The target was a putative PIN-family toxin from a Chloroflexota toxin-antitoxin system. Its binding site was a largely helical surface, bordered by loops and short stretches of strand.

Target sequence: MRIVLDTNVLVSALVAAKSAPAQILARCHSGELELVASPDSLAELRRVLHYPHIRKRLTYSDEQIEGYVAYLEQTAVLLTPTITVQAVPGDPDDDLFVALALEAQAPYLVSGDKHLLSVGHYAGVTILKPAAFLQLWQTLHPEPE

Starting antibody Fv: VH: QVQLQQSDAELVKPGASVKISCKASGYTFTGRSLHWVKQKPEQGLEWIGYIRPGSGRTKYNEKFKGKATLTADKSSSTAYMQLNSLTSEDSAVYFCKMASGDYWGQGTTLTVSS VL: DIVMTQSQKFMSTSLGNRVSVTCKASQNVGEFLAWFQQKPGQSPKTLIYSASYRASGVPDRFTGSGSGTDFTLTINNVQSEDLAEYFCQQLFSSTPTFGGGTKLEIK

Modelled complex:
């Protein structure tokens, strides 16, 4: 199953171990989920990880932050969207993530952003919070007792 | 369904070159990176590098720059690793592996012997 | 490079016992660590992703724990099929590195 994670979900996965974002990312590494990203979305992530209020929450060196971006680049399906959308009128910068999900035919976009969440659904893409996605995932893939 | 089939074992002389292949099936070859790993019994596992077959982009462990060259042929869904200037230190089992998931090739044994 | 150290090269145990394989990173790697099992003549098999998440089909007697620099793979109720070598790998740098391995023997 292909999914898109917005920038803040990828930041949260690094900042907060064992969080819902971190658990989703672990399943991307295992191949149970296919993370979809673009060069532009990874460039945004690199930039955001160096914002002062984010950077001070990280106990990692600059080399390790680059290692995280390299890790995502290595594990993701990388696409450059050829389509443009106007899906998020409250935050047009988030149109990138919807366009990426559509290009990749990813049924889910995981976000904590209120503007994306208020869209809810766009052209076959369901937009939901990390915890809600994990609950859905476990319903679809129950663990053996 | 995902399969990575590597070329057969090689016995080569020092100073020669060898090209090991990894043929992929059961997934979109151009959509994921393919990694190469070296295994020696007494030295364990070493990451060599990866290739993204869609773009041809590569990244190498610094230790293997100049030793290994990674290429891919999109039309045959086959990745290649060429090893140059072989010495006995290059005698190992070499694996290809998908970047994500638990999908490894069966390994290719390289023996460099005079 | 981040050096991954598995201080125990060999371990010996009896069926049904609990064993712990340790791995120490030279730098903080968060939870970006995997554990592999390799049986003789086979390719490695992933047991644990992200320090503690079991891969699909791995028995629940395998558990991973730790974060930062100190990591442990615990095998409860050791079975004969657990005769293998166990490796850790960090994935938190541009050059992923492996531990030297721990061979588990069953007496």
């Amino acid at each position: 199953m292909r999914i898109v994670l917005d920038t803040n979900v990828l930041v949260s996965a690094l900042v907060a171990a064992k969080s819902a974002p971190a658990q989703i990312l672990a399943r991307c590494h295992s191949g149970e989920l296919e993370l979809v990203a673009s060069p532009d979305s990874l460039a945004e992530l690199r930039r955001v990880l160096h914002y002062p209020h984010i950077r001070k929450r990280l106990t990692y060196s600059d080399e390790q932050i680059e290692g995280y971006v390299a890790y995502l680049e290595q594990t993701a399906v990388l696409l450059t969207p050829t389509i443009t959308v106007q899906a998020v009128p409250g935050d047009p910068d988030d149109d990138l993530f919807v366009a990426l999900a559509l290009e990749a035919q990813a049924p889910y976009l995981v976000s904590g952003d209120k503007h994306l969440l208020s869209v809810g659904h766009y052209a076959g893409v369901t937009i939901l919070k990390p915890a809600a996605f994990l609950q859905l995932w476990q319903t679809l893939h129950p663990e053996p007792e | 369904q995902v399969q990575l089939q590597q070329s057969d074992a090689e016995l080569v002389k020092p100073g020669a070159s060898v090209k090991i292949s990894c043929k992929a099936s059961g997934y979109t070859f151009t959509g994921r990176s393919l990694h190469w790993v070296k295994q020696k019994p007494e030295q364990g596992l070493e990451w060599i590098g990866y290739i993204r077959p869609g773009s041809g982009r590569t990244k190498y462990n610094e230790k293997f720059k100049g030793k290994a060259t990674l290429t891919a042929d999109k039309s045959s869904s086959t990745a290649y690793m060429q090893l140059n200037s072989l010495t006995s230190e290059d005698s190992a089992v070499y694996f290809c592996k998908m970047a994500s998931g638990d999908y490894w090739g069966q390994g290719t044994t390289l023996t460099v012997s005079s | 490079d981040i050096v991954m150290t598995q201080s125990q090269k060999f371990m010996s145990t009896s069926l049904g016992n609990r064993v712990s394989v340790t791995c120490k990173a030279s730098q903080n790697v968060g939870e970006f660590l995997a554990w592999f099992q390799q049986k003789p003549g086979q390719s490695p098999k992933t047991l644990i992703y992200s320090a503690s998440y079991r891969a699909s089909g791995v028995p629940d007697r395998f558990t991973g724990s730790g974060s930062g620099t100190d990591f442990t793979l615990t095998i409860n109720n050791v079975q004969s099929e657990d005769l293998a070598e166990y490796f850790c790998q960090q994935l938190f740098s541009s050059t992923p590195t492996f531990g030297g391995g721990t061979k588990l023997e069953i007496k």

Binder residues carry the prefix HC (heavy chain) or LC (light chain), and unprefixed residues belong to the target. Numbering runs sequentially along each chain rather than following an antibody scheme. All structures and binding outcomes were computed predictions, not measurements.

At the start, the LC lay against Leu14, His29, Tyr60, Tyr68 and Tyr71, while the HC surrounded Gln74 and formed salt bridges with Glu34 and Glu73. Each trial was built on and compared with the best design so far, called the reference.

## Trial 1: HC 33

Introducing leucine in place of HC Ser33 left predicted affinity about unchanged. This CDR-H1 serine had hydrogen-bonded to the backbone of Gln74. Leucine, lacking a hydroxyl, packed against that residue instead, while HC Tyr50 lost its own packing there. The gain and losses may have cancelled, and the starting design remained the reference.

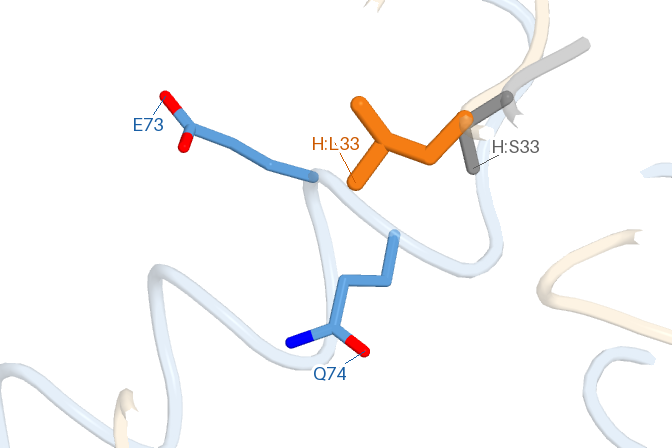
Leucine (orange) in place of HC Ser33 (gray), with target Glu73 and Gln74 in blue. Only one of the repeated predictions is pictured each time, with dashes for its possible hydrogen bonds; the text follows the consensus of the predictions, so the two can differ.

## Trial 2: HC 100 and 101

The variant with isoleucine in place of HC Ser100 and serine in place of HC Gly101 was predicted to bind worse. In CDR-H3, isoleucine turned glancing contacts into packing against His29 and Thr75. However, the glycine's backbone hydrogen bonds with His29 and Ser30 disappeared. The added bulk may have shifted a closely fitted loop, though neither swap was tested alone. Both were dropped.

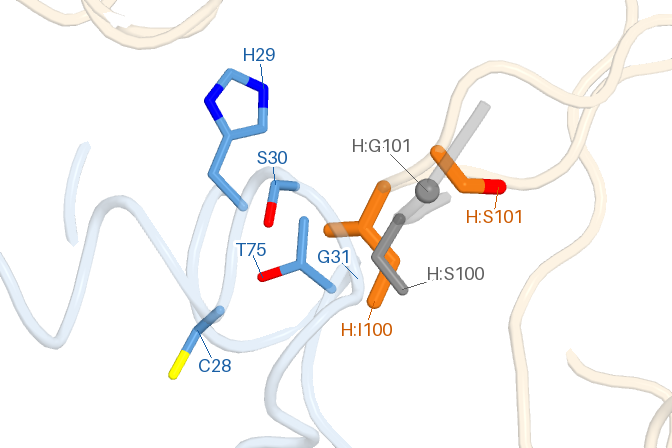
Isoleucine in place of HC Ser100 and serine in place of HC Gly101, with Cys28 through Gly31 and Thr75.

## Trial 3: HC 50 and LC 52

The variant carrying valine in place of HC Tyr50 and arginine in place of LC Ser52 was modelled as roughly equivalent to the reference. Valine preserved the CDR-H2 packing against Gln74, which gained HC Ser33 as a packing partner and lost HC His35. In CDR-L2, where serine had made no consistent contact, arginine brought a positive charge near the like-charged Lys18. Neither swap was kept.

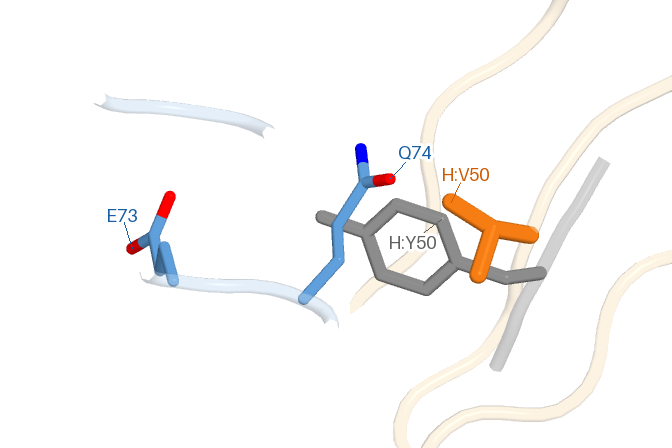
Valine in place of HC Tyr50, with Glu73 and Gln74.

## Trial 4: LC 91 and 94

With phenylalanine in place of LC Leu91 and leucine in place of LC Ser94, the binder was expected to bind more tightly. Phenylalanine kept the same partners, His29 and Tyr71, whose rings may suit an aromatic neighbor. Farther along CDR-L3, serine had only grazed the target, whereas leucine lay against Glu63, Glu66 and Gly67, plausibly covering the nonpolar parts of that helix surface. Either swap could have supplied the gain, and both entered the reference.

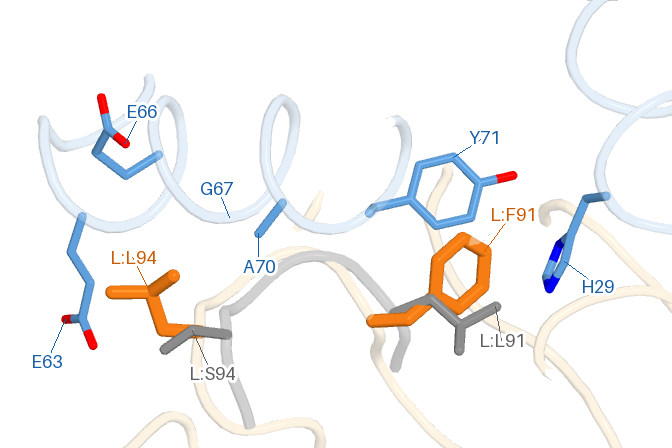
Phenylalanine in place of LC Leu91 and leucine in place of LC Ser94, with His29, Glu63, Glu66, Gly67 and Tyr71.

## Trial 5: LC 30 and 49

Introducing serine in place of LC Gly30 and leucine in place of LC Tyr49 decreased predicted affinity. Serine added CDR-L1 packing against Tyr60, and the framework leucine retained the tyrosine's contacts with His29 and Ser30, so the contacts did not explain the decline. Glycine's backbone freedom or tyrosine's flat ring may have mattered. The pair was discarded.

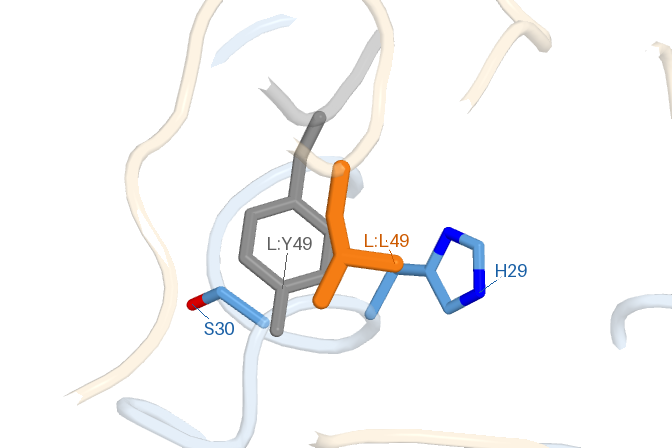
Leucine in place of LC Tyr49, with His29 and Ser30.

## Trial 6: LC 28 and 49

The variant with glycine in place of LC Asn28 and phenylalanine in place of LC Tyr49 was judged about equal in predicted binding. Glycine gave up a hydrogen bond to Thr59 and packing against Tyr60, but kept the CDR-L1 backbone bond to Gln64. Phenylalanine still rested on His29 and Ser30, suggesting that the tyrosine hydroxyl was dispensable. The reference stood.

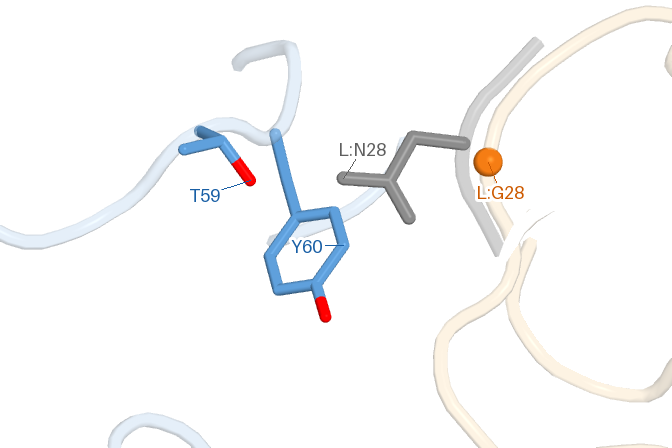
Glycine in place of LC Asn28, with Thr59 and Tyr60.

## Trial 7: HC 101 and LC 53

The variant carrying lysine in place of HC Gly101 and histidine in place of LC Tyr53 behaved in the predictions much like the reference. Lysine lost the backbone bond with His29 but packed against Gly31 and hydrogen-bonded to its backbone. In CDR-L2, histidine kept the Ala26 contact, adding packing against Arg27 and a hydrogen bond to Glu32. These additions may have offset the lost bond. Neither swap was carried forward.

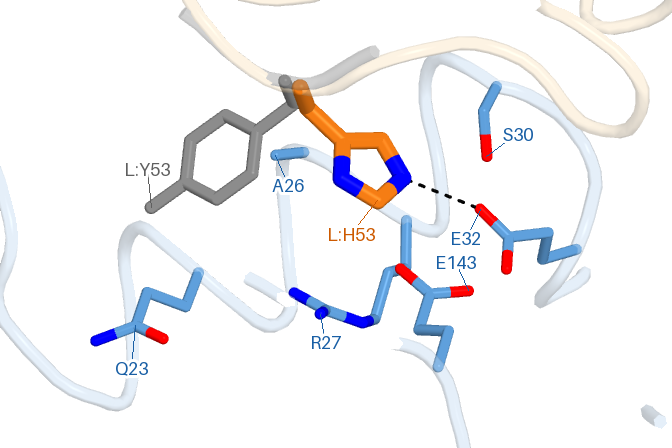
Histidine in place of LC Tyr53, with target residues including Ala26, Arg27 and Glu32.

## Trial 8: HC 57 and LC 28

With aspartate in place of HC Arg57 and leucine in place of LC Asn28, the binder was expected to bind about as tightly. The CDR-H2 charge reversal removed a salt bridge with Glu73 and left no lasting contact. Leucine lost the Thr59 hydrogen bond but preserved the Tyr60 packing and the backbone bond to Gln64. Neither lost interaction appeared essential, and the reference was unchanged.

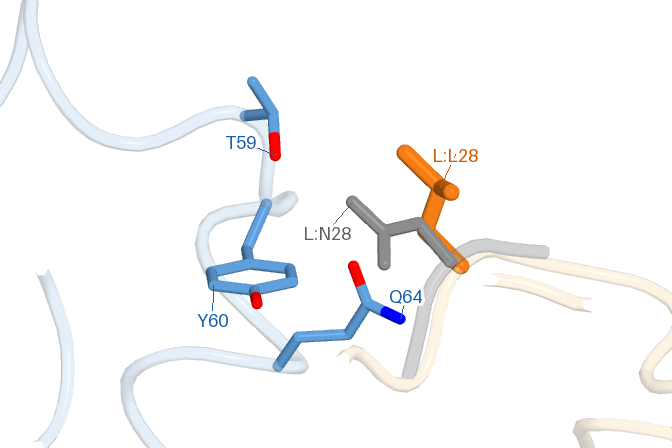
Leucine in place of LC Asn28, with Thr59, Tyr60 and Gln64.

## Trial 9: HC 31 and 99

Introducing glutamine in place of HC Gly31 and isoleucine in place of HC Ala99 increased predicted affinity. Both small residues had scarcely reached the target. In CDR-H1, glutamine hydrogen-bonded to Arg2, packed against Val77 and Leu79, and formed a backbone-to-backbone bond with Leu78. Its polar tip and nonpolar stem seemed suited to this mixed patch.

In CDR-H3, isoleucine packed against His29, Gln74 and Thr75. Nearby, HC Ser100 gained a hydrogen bond to the Cys28 backbone, while HC His35 lost one to Gln74. The swaps' contributions could not be separated, and both joined the reference.

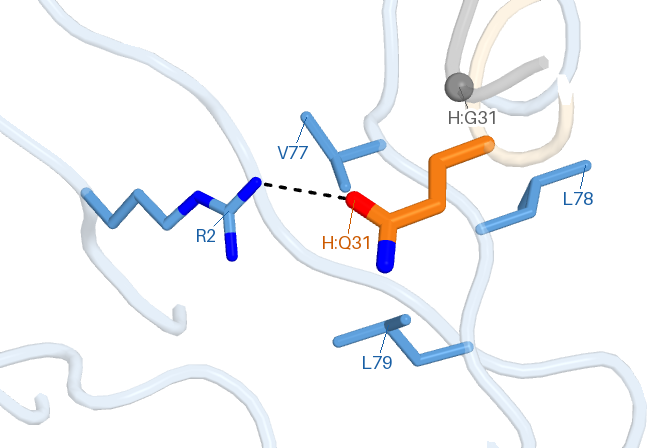
Glutamine in place of HC Gly31, with Arg2, Val77, Leu78 and Leu79.

## Trial 10: LC 92

The variant with leucine in place of LC Phe92 was predicted to bind better. The smaller CDR-L3 side chain kept Tyr60 and Tyr68 as partners but gave up Leu14 and Gln64. Elsewhere, packing appeared between LC Ile2 and Gln64, LC Leu94 and Glu63, and HC Arg52 and Glu73. Removing the ring may have let the surrounding binder settle more closely. This gain belonged to a single swap, which was kept.

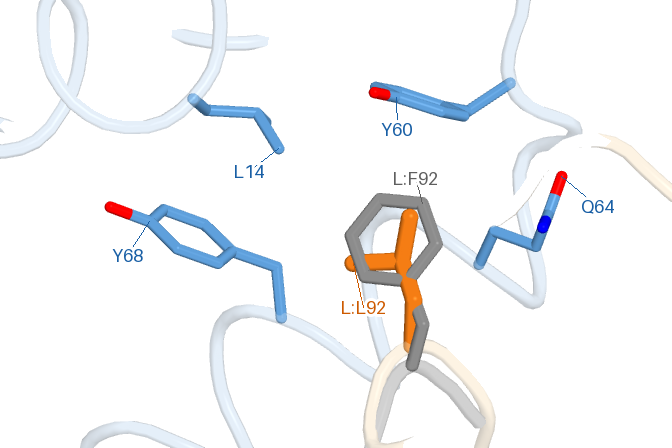
Leucine in place of LC Phe92, with Leu14, Tyr60, Gln64 and Tyr68.

## Trial 11: LC 93 and 94

The variant carrying asparagine in place of both LC Ser93 and LC Leu94 was modelled as a weaker binder. LC 93 remained at the fringe of the interface, while LC 94 went from packing against Glu63 and Glu66 to merely brushing the helix. A polar amide may have suited that surface less than leucine did, although the neighboring swap could have contributed. Both were dropped.

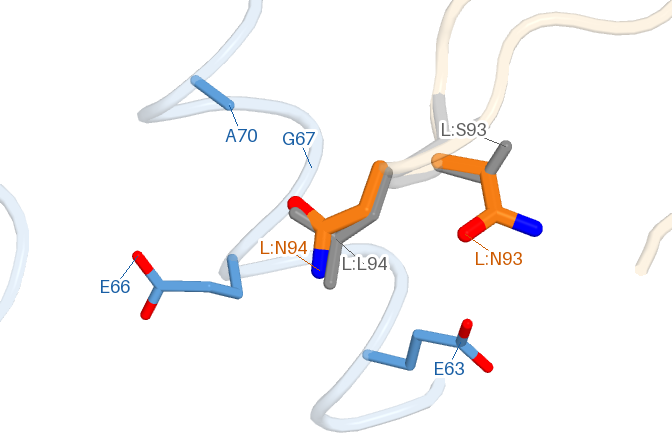
Asparagine in place of LC Ser93 and LC Leu94, with Glu63, Glu66, Gly67 and Ala70.

## Trial 12: HC 50

With valine in place of HC Tyr50, this time alone, the binder was expected to bind about as tightly. Valine still packed against Gln74 but could not make tyrosine's hydrogen bond to Glu73. HC Ser33 also exchanged its bond to the Gln74 backbone for packing. As trial 3 had suggested, the ring seemed unnecessary here. The reference kept its tyrosine.

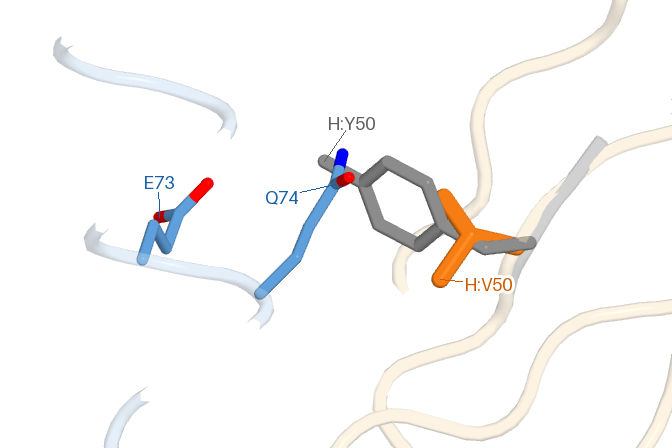
Valine in place of HC Tyr50, shown with Glu73 and Gln74.

## Trial 13: HC 32 and 101

Introducing glycine in place of HC Arg32 and glutamate in place of HC Gly101 decreased predicted affinity. The first swap removed the CDR-H1 salt bridge with Glu34. The second put a negative charge near that same residue and lost the backbone bond with His29. HC Gln31 also lost its backbone bond with Leu78. Exchanging attraction for repulsion at Glu34 plausibly outweighed the contacts gained elsewhere, and neither swap was retained.

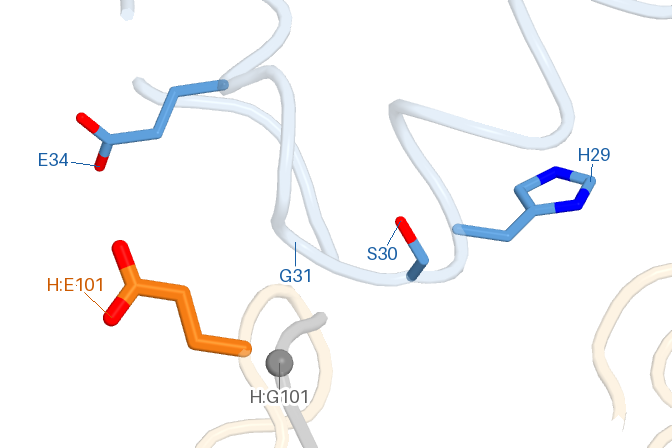
Glutamate in place of HC Gly101, with His29, Ser30, Gly31 and Glu34.

## Trial 14: LC 28 and 91

The variant with valine in place of LC Asn28 and glutamine in place of LC Phe91 was judged worse in predicted binding. Valine kept only the backbone bond to Gln64. Glutamine packed against Tyr71 and hydrogen-bonded to it but lost His29, while HC Ser100 lost its hold on Cys28 and Thr75. Because glycine at LC 28 had shed the same contacts as valine without evident cost, the missing ring at LC 91 was the likelier cause. The pair was discarded.

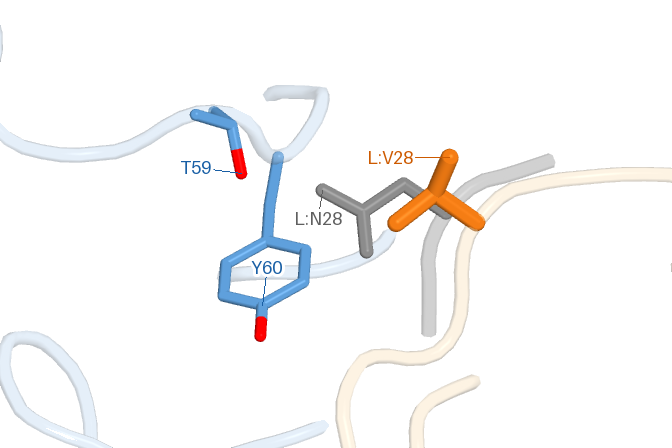
Valine in place of LC Asn28, with Thr59 and Tyr60.

## Trial 15: HC 50 and LC 94

The variant carrying glutamate in place of HC Tyr50 and phenylalanine in place of LC Leu94 was modelled as a comparable binder. Glutamate kept the Gln74 packing and hydrogen-bonded to Gln74 instead of Glu73. Phenylalanine lost the packing against Glu63 and Glu66 and only skimmed Gly67. Losing that packing therefore seemed insufficient to explain trial 11, unless the glutamate compensated here. The reference stood.

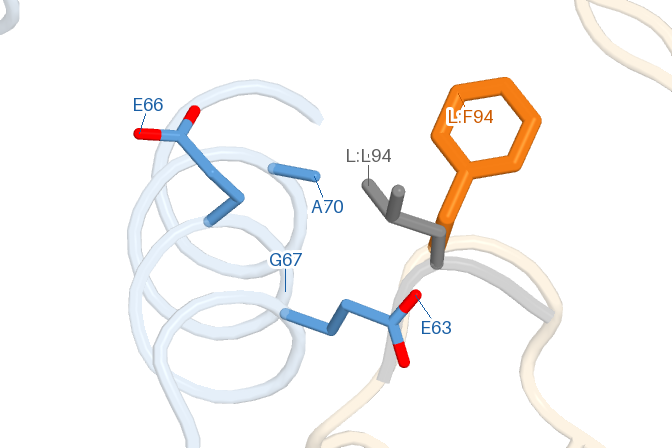
Phenylalanine in place of LC Leu94, with Glu63, Glu66, Gly67 and Ala70.

## Trial 16: HC 52 and 99

With leucine in place of HC Arg52 and lysine in place of HC Ile99, the binder was expected to bind about as tightly. Leucine retained the CDR-H2 packing against Glu73 and Leu78 without arginine's bond to the Glu73 backbone. Isoleucine made only light contact in this reference, whereas lysine packed against His29, Tyr71 and Gln74, presumably through its long hydrocarbon stem. Neither swap was adopted.

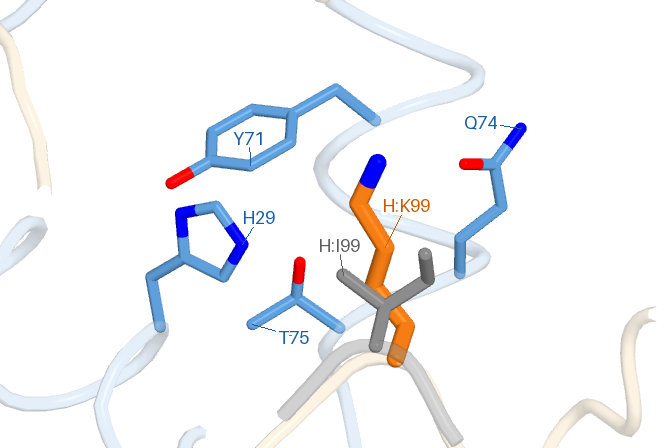
Lysine in place of HC Ile99, with His29, Tyr71, Gln74 and Thr75.

## The resulting design

The best design was the reference established in trial 10, predicted to bind far better than the start and with a confidently modelled interface. It carried glutamine in place of HC Gly31, isoleucine in place of HC Ala99, phenylalanine in place of LC Leu91, and leucine in place of both LC Phe92 and LC Ser94.

Final sequence: VH: QVQLQQSDAELVKPGASVKISCKASGYTFTQRSLHWVKQKPEQGLEWIGYIRPGSGRTKYNEKFKGKATLTADKSSSTAYMQLNSLTSEDSAVYFCKMISGDYWGQGTTLTVSS VL: DIVMTQSQKFMSTSLGNRVSVTCKASQNVGEFLAWFQQKPGQSPKTLIYSASYRASGVPDRFTGSGSGTDFTLTINNVQSEDLAEYFCQQFLSLTPTFGGGTKLEIK

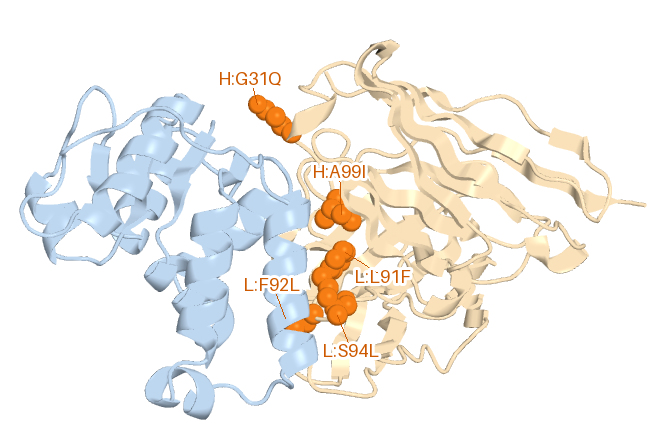
The whole final complex, with the target in pale blue, the binder in pale orange and the side chains that differ from the start as orange spheres.

## What this target wants from a binder

The predictions favored a hydrophobic CDR-L3 against the target's helical face: an aromatic ring at LC 91 for His29 and Tyr71, leucine over phenylalanine at LC 92 for Tyr60 and Tyr68, and a nonpolar residue at LC 94. Only the LC 92 preference was isolated by a single swap. A ring also seemed preferable at LC 49, beside His29 and Ser30. LC Phe32 covered Leu14, Tyr68 and Tyr71 but was never varied.

On the HC, the predictions favored glutamine at HC 31, reaching Arg2 and Val77 through Leu79, together with a side chain larger than alanine at HC 99. They also supported keeping HC Arg32 opposite Glu34, and HC Ser100 and HC Gly101 against the backbone of Cys28 and His29, although lysine at HC 101 was tolerated in one pairing. HC 33, HC 50, HC 52, HC 57 and LC 28 each gave up a polar contact in some variant with little predicted change.

The combinations to avoid, each seen only as a pair, were an acidic HC 101 with loss of HC Arg32, isoleucine and serine at HC 100 and HC 101, serine at LC 30 with leucine at LC 49, and those that put a polar amide at LC 91 or LC 94.